# Nanobody substitutions against a DUF5606 domain

The surface that the nanobody covered, on a DUF5606 domain-containing protein from Flavobacteriales, combined strands, loops and helices, with hydrophobic side chains lying among polar and charged ones. All structures and outcomes here were computed by comparing predicted interfaces, and none was measured.

Target sequence: MKLEKIISISGKSGLYKLVSQLRNGFIIEDVISKKKMSIGNNSQVSLLDNIAMFTTEAEVPLFEVFHNIAKANGYNETISHKSSDDELRKFMEEALADYDRDRVYISDIKKLAQWYNILQKAGYITAESFVTEEETAG

Starting nanobody: EVQLVESGGGQVETGGSLRLSCQASGSIDRILFMAWFRQRPGKEREFVATIRFYDGSTTYGSSVKGRFTISRDNAKSTVYLQMNSLKPEDTAVYYCYALAMFDGSWGQGTQVTVSS

A model of the two together, with the target as the first chain:
Amino acid sequence: MKLEKIISISGKSGLYKLVSQLRNGFIIEDVISKKKMSIGNNSQVSLLDNIAMFTTEAEVPLFEVFHNIAKANGYNETISHKSSDDELRKFMEEALADYDRDRVYISDIKKLAQWYNILQKAGYITAESFVTEEETAG
Amino acid sequence: EVQLVESGGGQVETGGSLRLSCQASGSIDRILFMAWFRQRPGKEREFVATIRFYDGSTTYGSSVKGRFTISRDNAKSTVYLQMNSLKPEDTAVYYCYALAMFDGSWGQGTQVTVSS
């Protein structure tokens, strides 16, 4: 499965695939349950394709960070987002060795681990999933 | 958290110009990009323009390309939308958006009205 059109929604903990845009909203699919639903135009949706994580010198696209995590874990799950802060910081160093410790918060690291494990459970973390995706402006 | 304040909306005749401003405050060092969206009467919110903070690259919606220009004042974390050759179909509420790491923020919107 390709890692495109994956969205997050403010106030919801899961991840969704954008299925279609309607005049008055969107049709989305929960990546875990596969249940489709409609949401209104007022929903605060964000494409994961637009997210990047800061390094000391630059930014690295979120899906590149996911690929680093996948390679380190044999495309299996990683640590829980409920792990200790020290464990999460070690995980972050392994995922992105030069991450910017001043701009990347522990809450971002928790989100990174949580979203990776959601996508892994949903079957999105495979070698095919990371075949060349150019960063797109949102 | 990032806070956004839009300004510069108003009424203008067809063919005229307006410049919208959006000033960001708060965790501005975490901003990946800022963007403009608009909602025309009876339509869904649509993308207008974006500027990436990392390299200054820009992208435009097809309906505004060549007429609108997004730009940034690095010193003040302010983003502008220069709107030229305005048409009645550009009438909308224009919203500023910023993505700071995993967190998106929206402004309250500013009305632009283009009369015939």

Residues are numbered sequentially along each chain, without an antibody numbering scheme. Each step was made on the best design so far, called the parent, and compared with it.

## 1. Position 105

Introduced into the starting binder, arginine in place of Ser105 was a predicted setback for binding. Neither side chain held a steady target contact at this CDR3 position. The binder's Tyr97 lost its hydrogen bond to target Ser46, so the cost may have been indirect. The substitution was dropped.

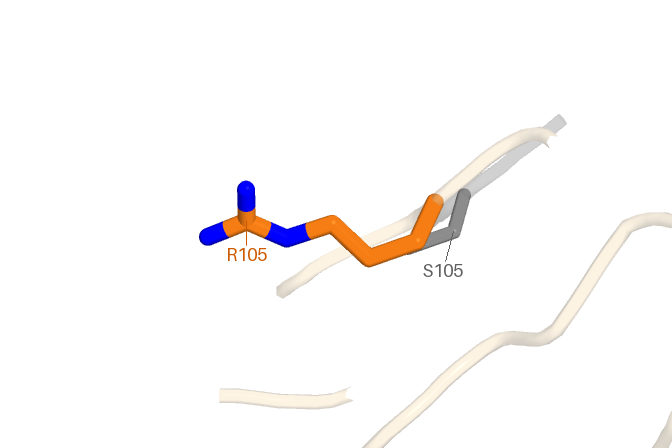
Arginine in place of Ser105, with the old side chain gray and the new one orange; target residues, blue in the close-ups, are too distant to appear here. These views use one predicted model apiece and draw its polar contacts as dashes; some don't hold up in repeat predictions, and the text doesn't count them.

## 2. Position 102

The variant with histidine in place of Phe102 was predicted to be a worse binder than the parent. The CDR3 phenylalanine had packed against target Ile51, Met53, Leu62, Asp108, Lys111 and Trp115, a largely hydrophobic pocket. A smaller, more polar ring probably suited it poorly, although the variant could not be placed reliably. Phenylalanine stayed.

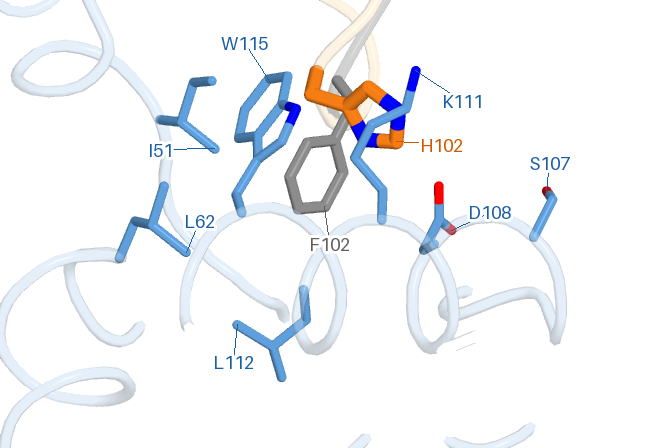
Histidine in place of Phe102, overlaid on the parent's pose, near target Ile51, Leu62, Lys111 and Trp115.

## 3. Positions 101 and 102

Carrying leucine in place of Met101 and lysine in place of Phe102, the binder was severely impaired in predicted binding. Met101 had rested on target Met53 and Phe54, and the variant's pose was uncertain. Burying a charge in the phenylalanine's pocket would plausibly be costly, but the two effects could not be separated. Both substitutions were discarded.

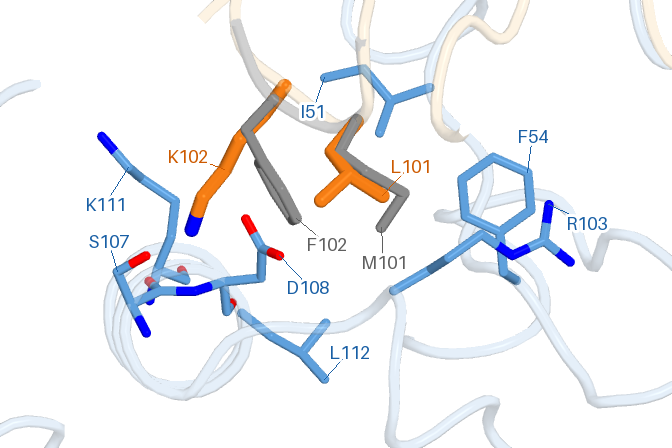
Leucine in place of Met101 and lysine in place of Phe102, overlaid on the parent's pose, near target Ile51, Phe54, Asp108 and Lys111.

## 4. Position 27

Leucine in place of Ser27 was an essentially neutral change for modelled binding. Both side chains only grazed target Tyr105, suggesting that this CDR1 position lay too far out for added hydrophobic surface to matter. The parent was retained.

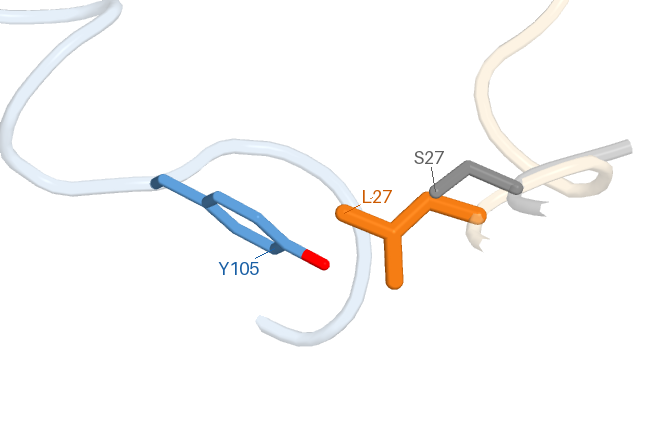
Leucine in place of Ser27, beside target Tyr105.

## 5. Positions 32 and 33

With tyrosines in place of both Leu32 and Phe33, the variant was predicted to be a far worse binder than the parent. In CDR1, Leu32 had fitted against target Ile51, Ala52, Phe54 and Glu59, and Phe33 against target Asn50. No dependable pose emerged. Extra bulk or the new hydroxyl groups may have interfered at either position, and neither tyrosine was kept.

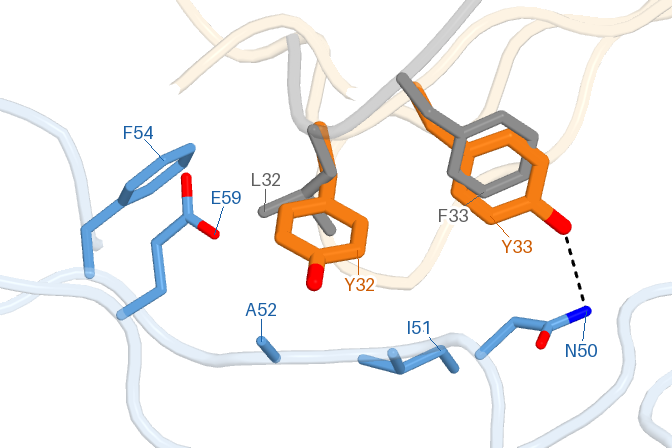
Tyrosines in place of Leu32 and Phe33, near target Asn50, Ile51, Ala52, Phe54 and Glu59.

## 6. Position 32

Carrying valine in place of Leu32, the binder was heavily impaired in computed binding. Valine is hydrophobic too, but it is shorter and branches nearer the backbone, so it may have failed to reach the patch around target Ile51 and Phe54. Its placement was uncertain, and leucine remained.

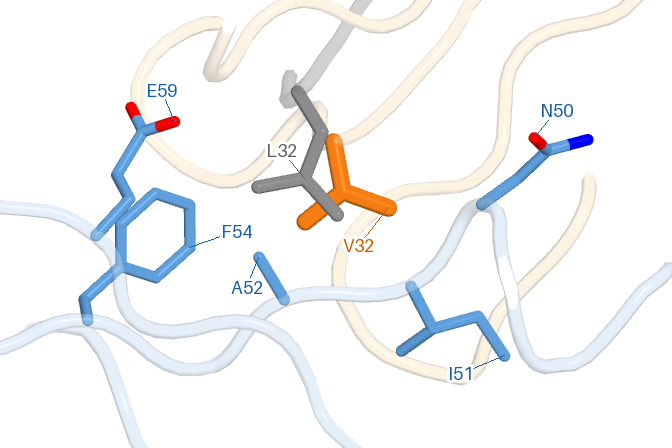
Valine in place of Leu32, near target Ile51, Ala52 and Phe54.

## 7. Position 104

Introduced into CDR3, serine in place of Gly104 was a predicted improvement for binding. Glycine had made no lasting contact. Serine hydrogen-bonded to the backbone of target Val45 and engaged target Ser46 through both side chain and backbone, as suits a small polar residue beside a strand.

The binder's Asp103 also gained a salt bridge to target Lys111. These gains apparently outweighed the loss of binder Tyr97's bond to target Ser46 and binder Trp106's packing on target Gln44. This variant became the parent.

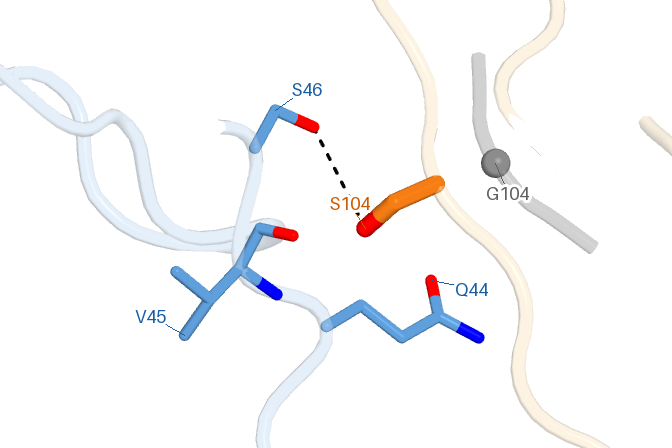
Serine in place of Gly104, beside target Gln44, Val45 and Ser46.

## 8. Position 105

On the Ser104 background, the variant with arginine in place of Ser105 was a worse predicted binder than the parent. Both residues merely brushed target Gln44. The binder's Asp29 gained packing on target Arg103, but its Asp103 lost the salt bridge to target Lys111, which may explain the decline. Arginine was not adopted.

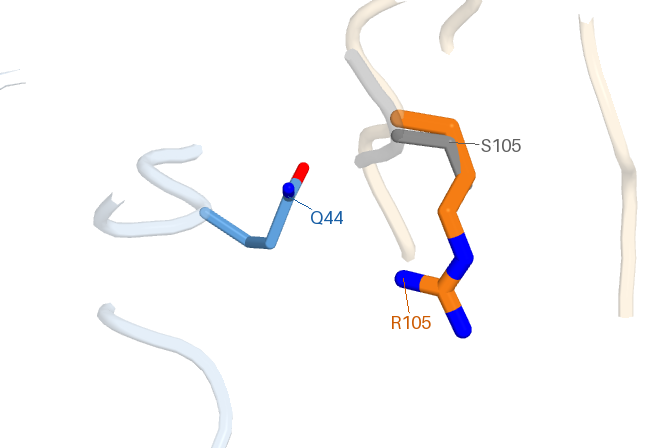
Arginine in place of Ser105, beside target Gln44.

## 9. Positions 52 and 54

Carrying lysine in place of Arg52 and phenylalanine in place of Tyr54, the binder was impaired in predicted binding. In CDR2, Arg52 had hydrogen-bonded to the backbone of target Asn50 and formed a salt bridge with target Glu59. Lysine kept the charge but neither contact, perhaps because it lacks arginine's broad, forked tip.

The new phenylalanine still packed on target Glu59 but no longer on Ala58, and binder Ser104 lost its backbone bond to target Ser46. Neither substitution could be blamed alone, and both were dropped.

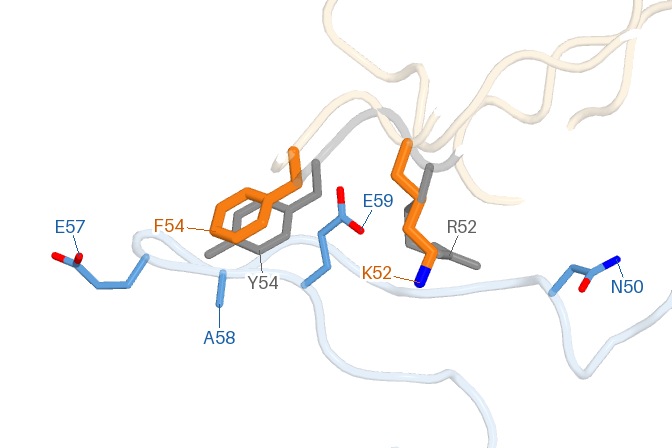
Lysine in place of Arg52 and phenylalanine in place of Tyr54, near target Asn50, Ala58 and Glu59.

## 10. Position 102

Introduced into the Ser104 parent, histidine in place of Phe102 was a large setback for modelled binding. Again no reliable pose was found. The added hydrogen bonds nearby apparently could not make up for a polar ring in the hydrophobic pocket, and the parent stood.

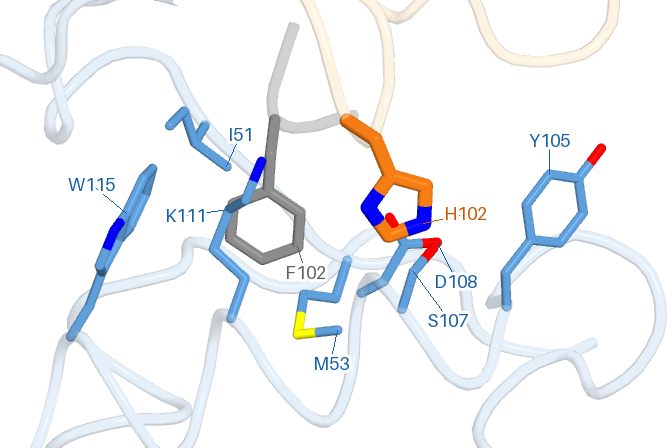
Histidine in place of Phe102, overlaid on the parent's pose, near target Ile51, Met53, Lys111 and Trp115.

## 11. Position 29

The variant with phenylalanine in place of Asp29 was predicted to be about as good a binder as the parent. In CDR1, aspartate had only skimmed target Phe54 and Arg103, whereas the ring packed on that arginine. Binder Phe102 also reached target Leu112. However, the salt bridge to target Lys111 and some of binder Ser104's hydrogen bonds disappeared, possibly cancelling the gains. Aspartate stayed.

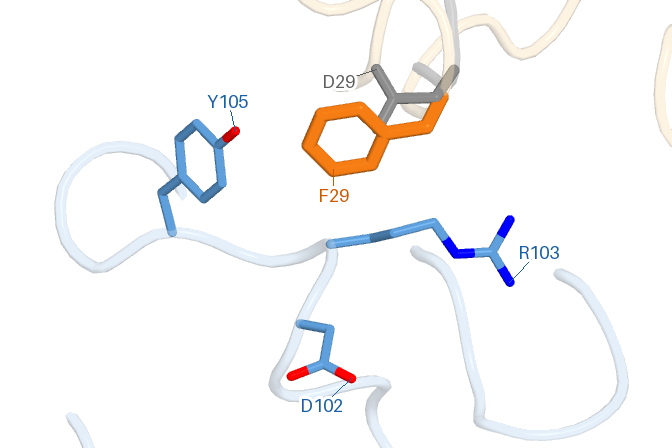
Phenylalanine in place of Asp29, near target Asp102, Arg103 and Tyr105.

## 12. Position 102

Carrying leucine in place of Phe102, the binder was greatly impaired in predicted binding, and its pose was uncertain. Leucine preserved hydrophobic character, so the pocket beside target Trp115 seemed to need the size and flat shape of the phenyl ring as well. The substitution was discarded.

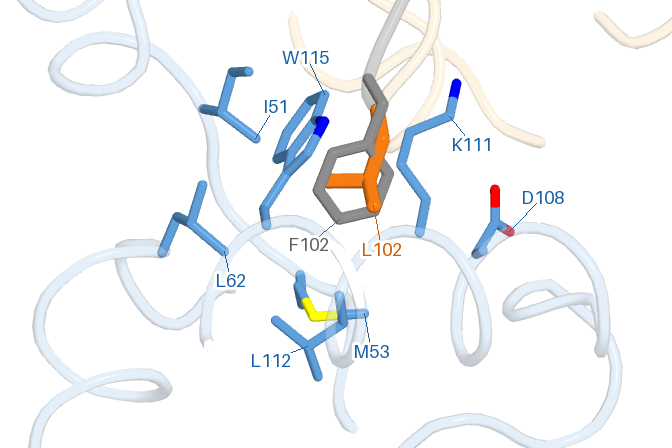
Leucine in place of Phe102, near target Ile51, Met53, Leu62 and Trp115.

## 13. Position 29

Serine in place of Asp29 was a roughly neutral change for computed binding. A glancing contact gave way to a backbone hydrogen bond with target Arg103, and binder Arg30 and Phe102 gained packing. Against that, binder Asp103 lost its salt bridge and sat near the like-charged target Asp108, while framework Gln39 and Arg45 lost bonds to target Arg23 and Gln21. The changes seemed to balance, and the parent was kept.

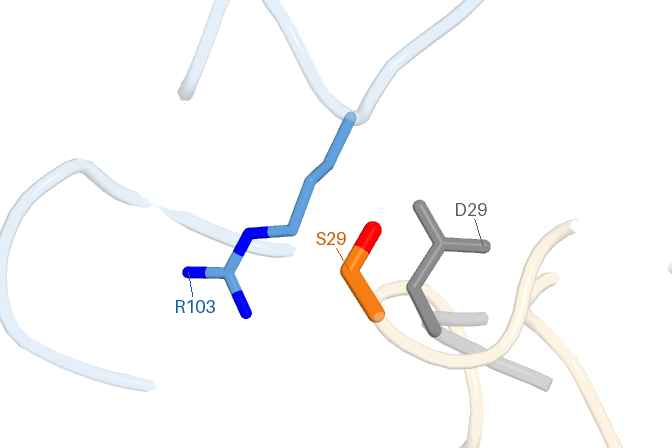
Serine in place of Asp29, beside target Arg103.

## 14. Positions 33 and 101

With leucine in place of Phe33 and glycine in place of Met101, the variant was predicted to be a better binder than the parent. Leucine preserved the packing on target Asn50. Glycine gave up methionine's contacts with target Met53 and Phe54 and only grazed Ile51.

Elsewhere, binder Asp29 and Arg30 gained packing on target Arg103, and binder Phe102 reached target Leu112. Binder Leu32 lost contact with target Glu59, and binder Gln39 and Ser104 lost bonds to the target backbone. Smaller side chains may have let the loops settle differently, though neither substitution was tested alone. Both were carried forward.

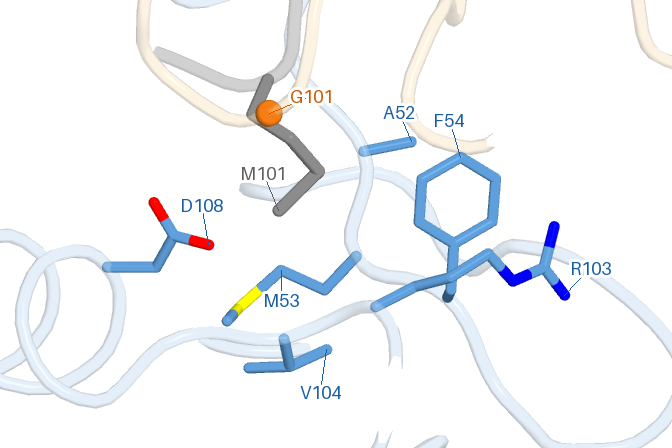
Glycine in place of Met101, near target Met53, Phe54, Arg103 and Asp108.

## 15. Position 32

Carrying phenylalanine in place of Leu32, the binder was severely impaired in modelled binding and could not be placed with confidence. Leucine had packed on target Ile51, Ala52 and Phe54. Since both smaller and larger hydrophobic residues had fared badly, shape seemed decisive here. Leucine was retained.

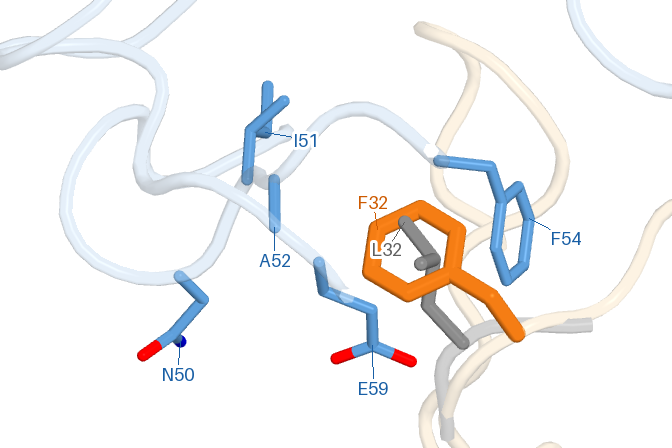
Phenylalanine in place of Leu32, near target Ile51, Ala52 and Phe54.

## 16. Position 102

Introduced alongside Leu33 and Gly101, histidine in place of Phe102 was a major predicted setback for binding. The phenylalanine's pocket now included target Leu112 and presumably still disfavored a polar ring. The variant had no trustworthy pose and was set aside.

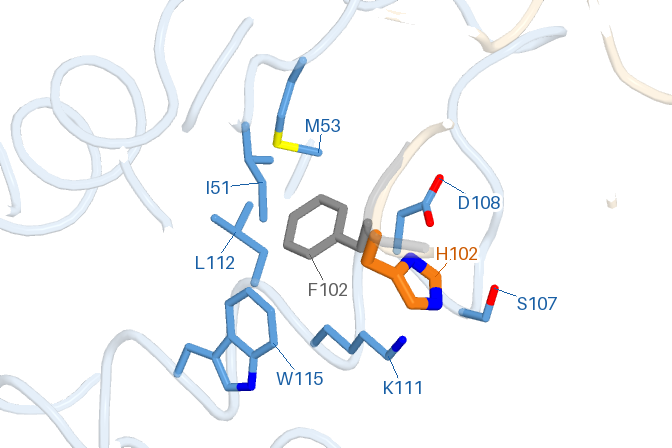
Histidine in place of Phe102, overlaid on the parent's pose, near target Ile51, Met53, Leu112 and Trp115.

## 17. Position 105

On the background of Leu33, Gly101 and Ser104, the variant with arginine in place of Ser105 was a better predicted binder than the parent. Serine had lacked a steady contact, and arginine only brushed target Gln44. However, binder Gln39, Arg45 and Tyr97 gained hydrogen bonds to the backbones of target Arg23, Asn41 and Val45, respectively.

Arginine's own contacts did not explain the reversal from steps 1 and 8, which suggested an indirect effect that depended on the surrounding sequence. This variant became the parent.

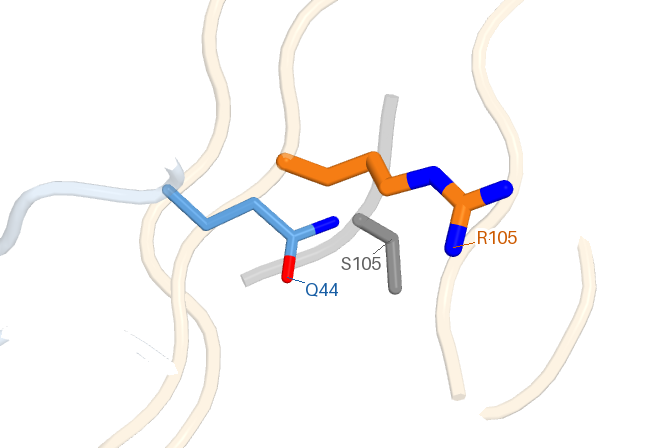
Arginine in place of Ser105, beside target Gln44.

## 18. Position 32

Carrying glutamate in place of Leu32, the binder was greatly impaired in predicted binding. The pose was uncertain, but a carboxylate would probably suit neither the hydrophobic patch that leucine had covered nor the nearby target Glu59. The parent was retained.

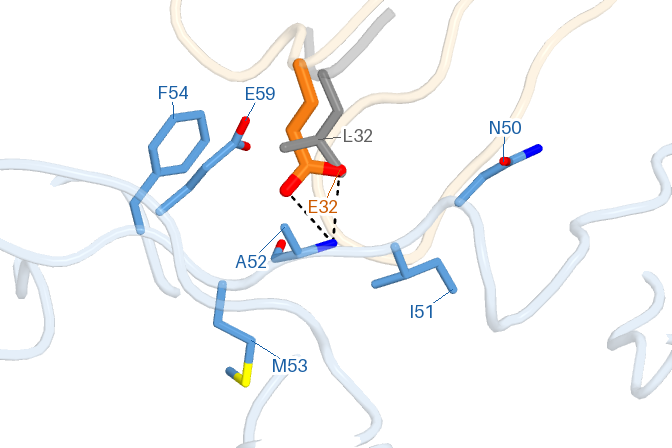
Glutamate in place of Leu32, near target Ile51, Ala52, Phe54 and Glu59.

## What the predictions favored

The best design came from step 17 and differed from the start by Leu33, Gly101, Ser104 and Arg105. Its interface was modelled with confidence, and its predicted binding was far better than that of the starting nanobody.

Final nanobody: EVQLVESGGGQVETGGSLRLSCQASGSIDRILLMAWFRQRPGKEREFVATIRFYDGSTTYGSSVKGRFTISRDNAKSTVYLQMNSLKPEDTAVYYCYALAGFDSRWGQGTQVTVSS

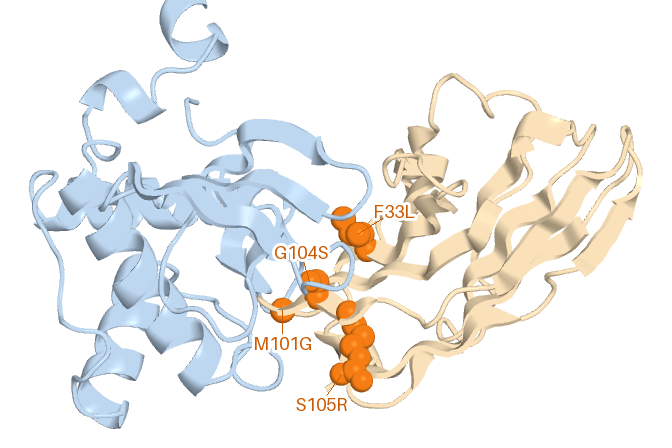
The final complex, with the target pale blue, the binder pale orange and the side chains that differ from the start as orange spheres.

The predictions favored two closely fitted hydrophobic anchors on the binder: Phe102 in the pocket around target Ile51, Met53, Leu62 and Trp115, and Leu32 against target Ile51, Ala52 and Phe54. Every variant that altered either one fared worse, even with another hydrophobic residue.

Around these, the models favored a small hydrogen-bonding residue, binder Ser104, beside target Val45 and Ser46. They also retained complementary charges, pairing binder Arg30, Arg52 and Asp103 with target Asp108, Glu59 and Lys111, respectively. Smaller residues at binder positions 33 and 101 helped as a pair, and Arg105 helped only once that pair was present. Binder positions 27 and 29 tolerated the substitutions tried without a clear gain.

For this target, the predictions argued against polar, charged or differently shaped side chains at either anchor, and against replacing binder Arg52 and Tyr54 together, even with close chemical relatives.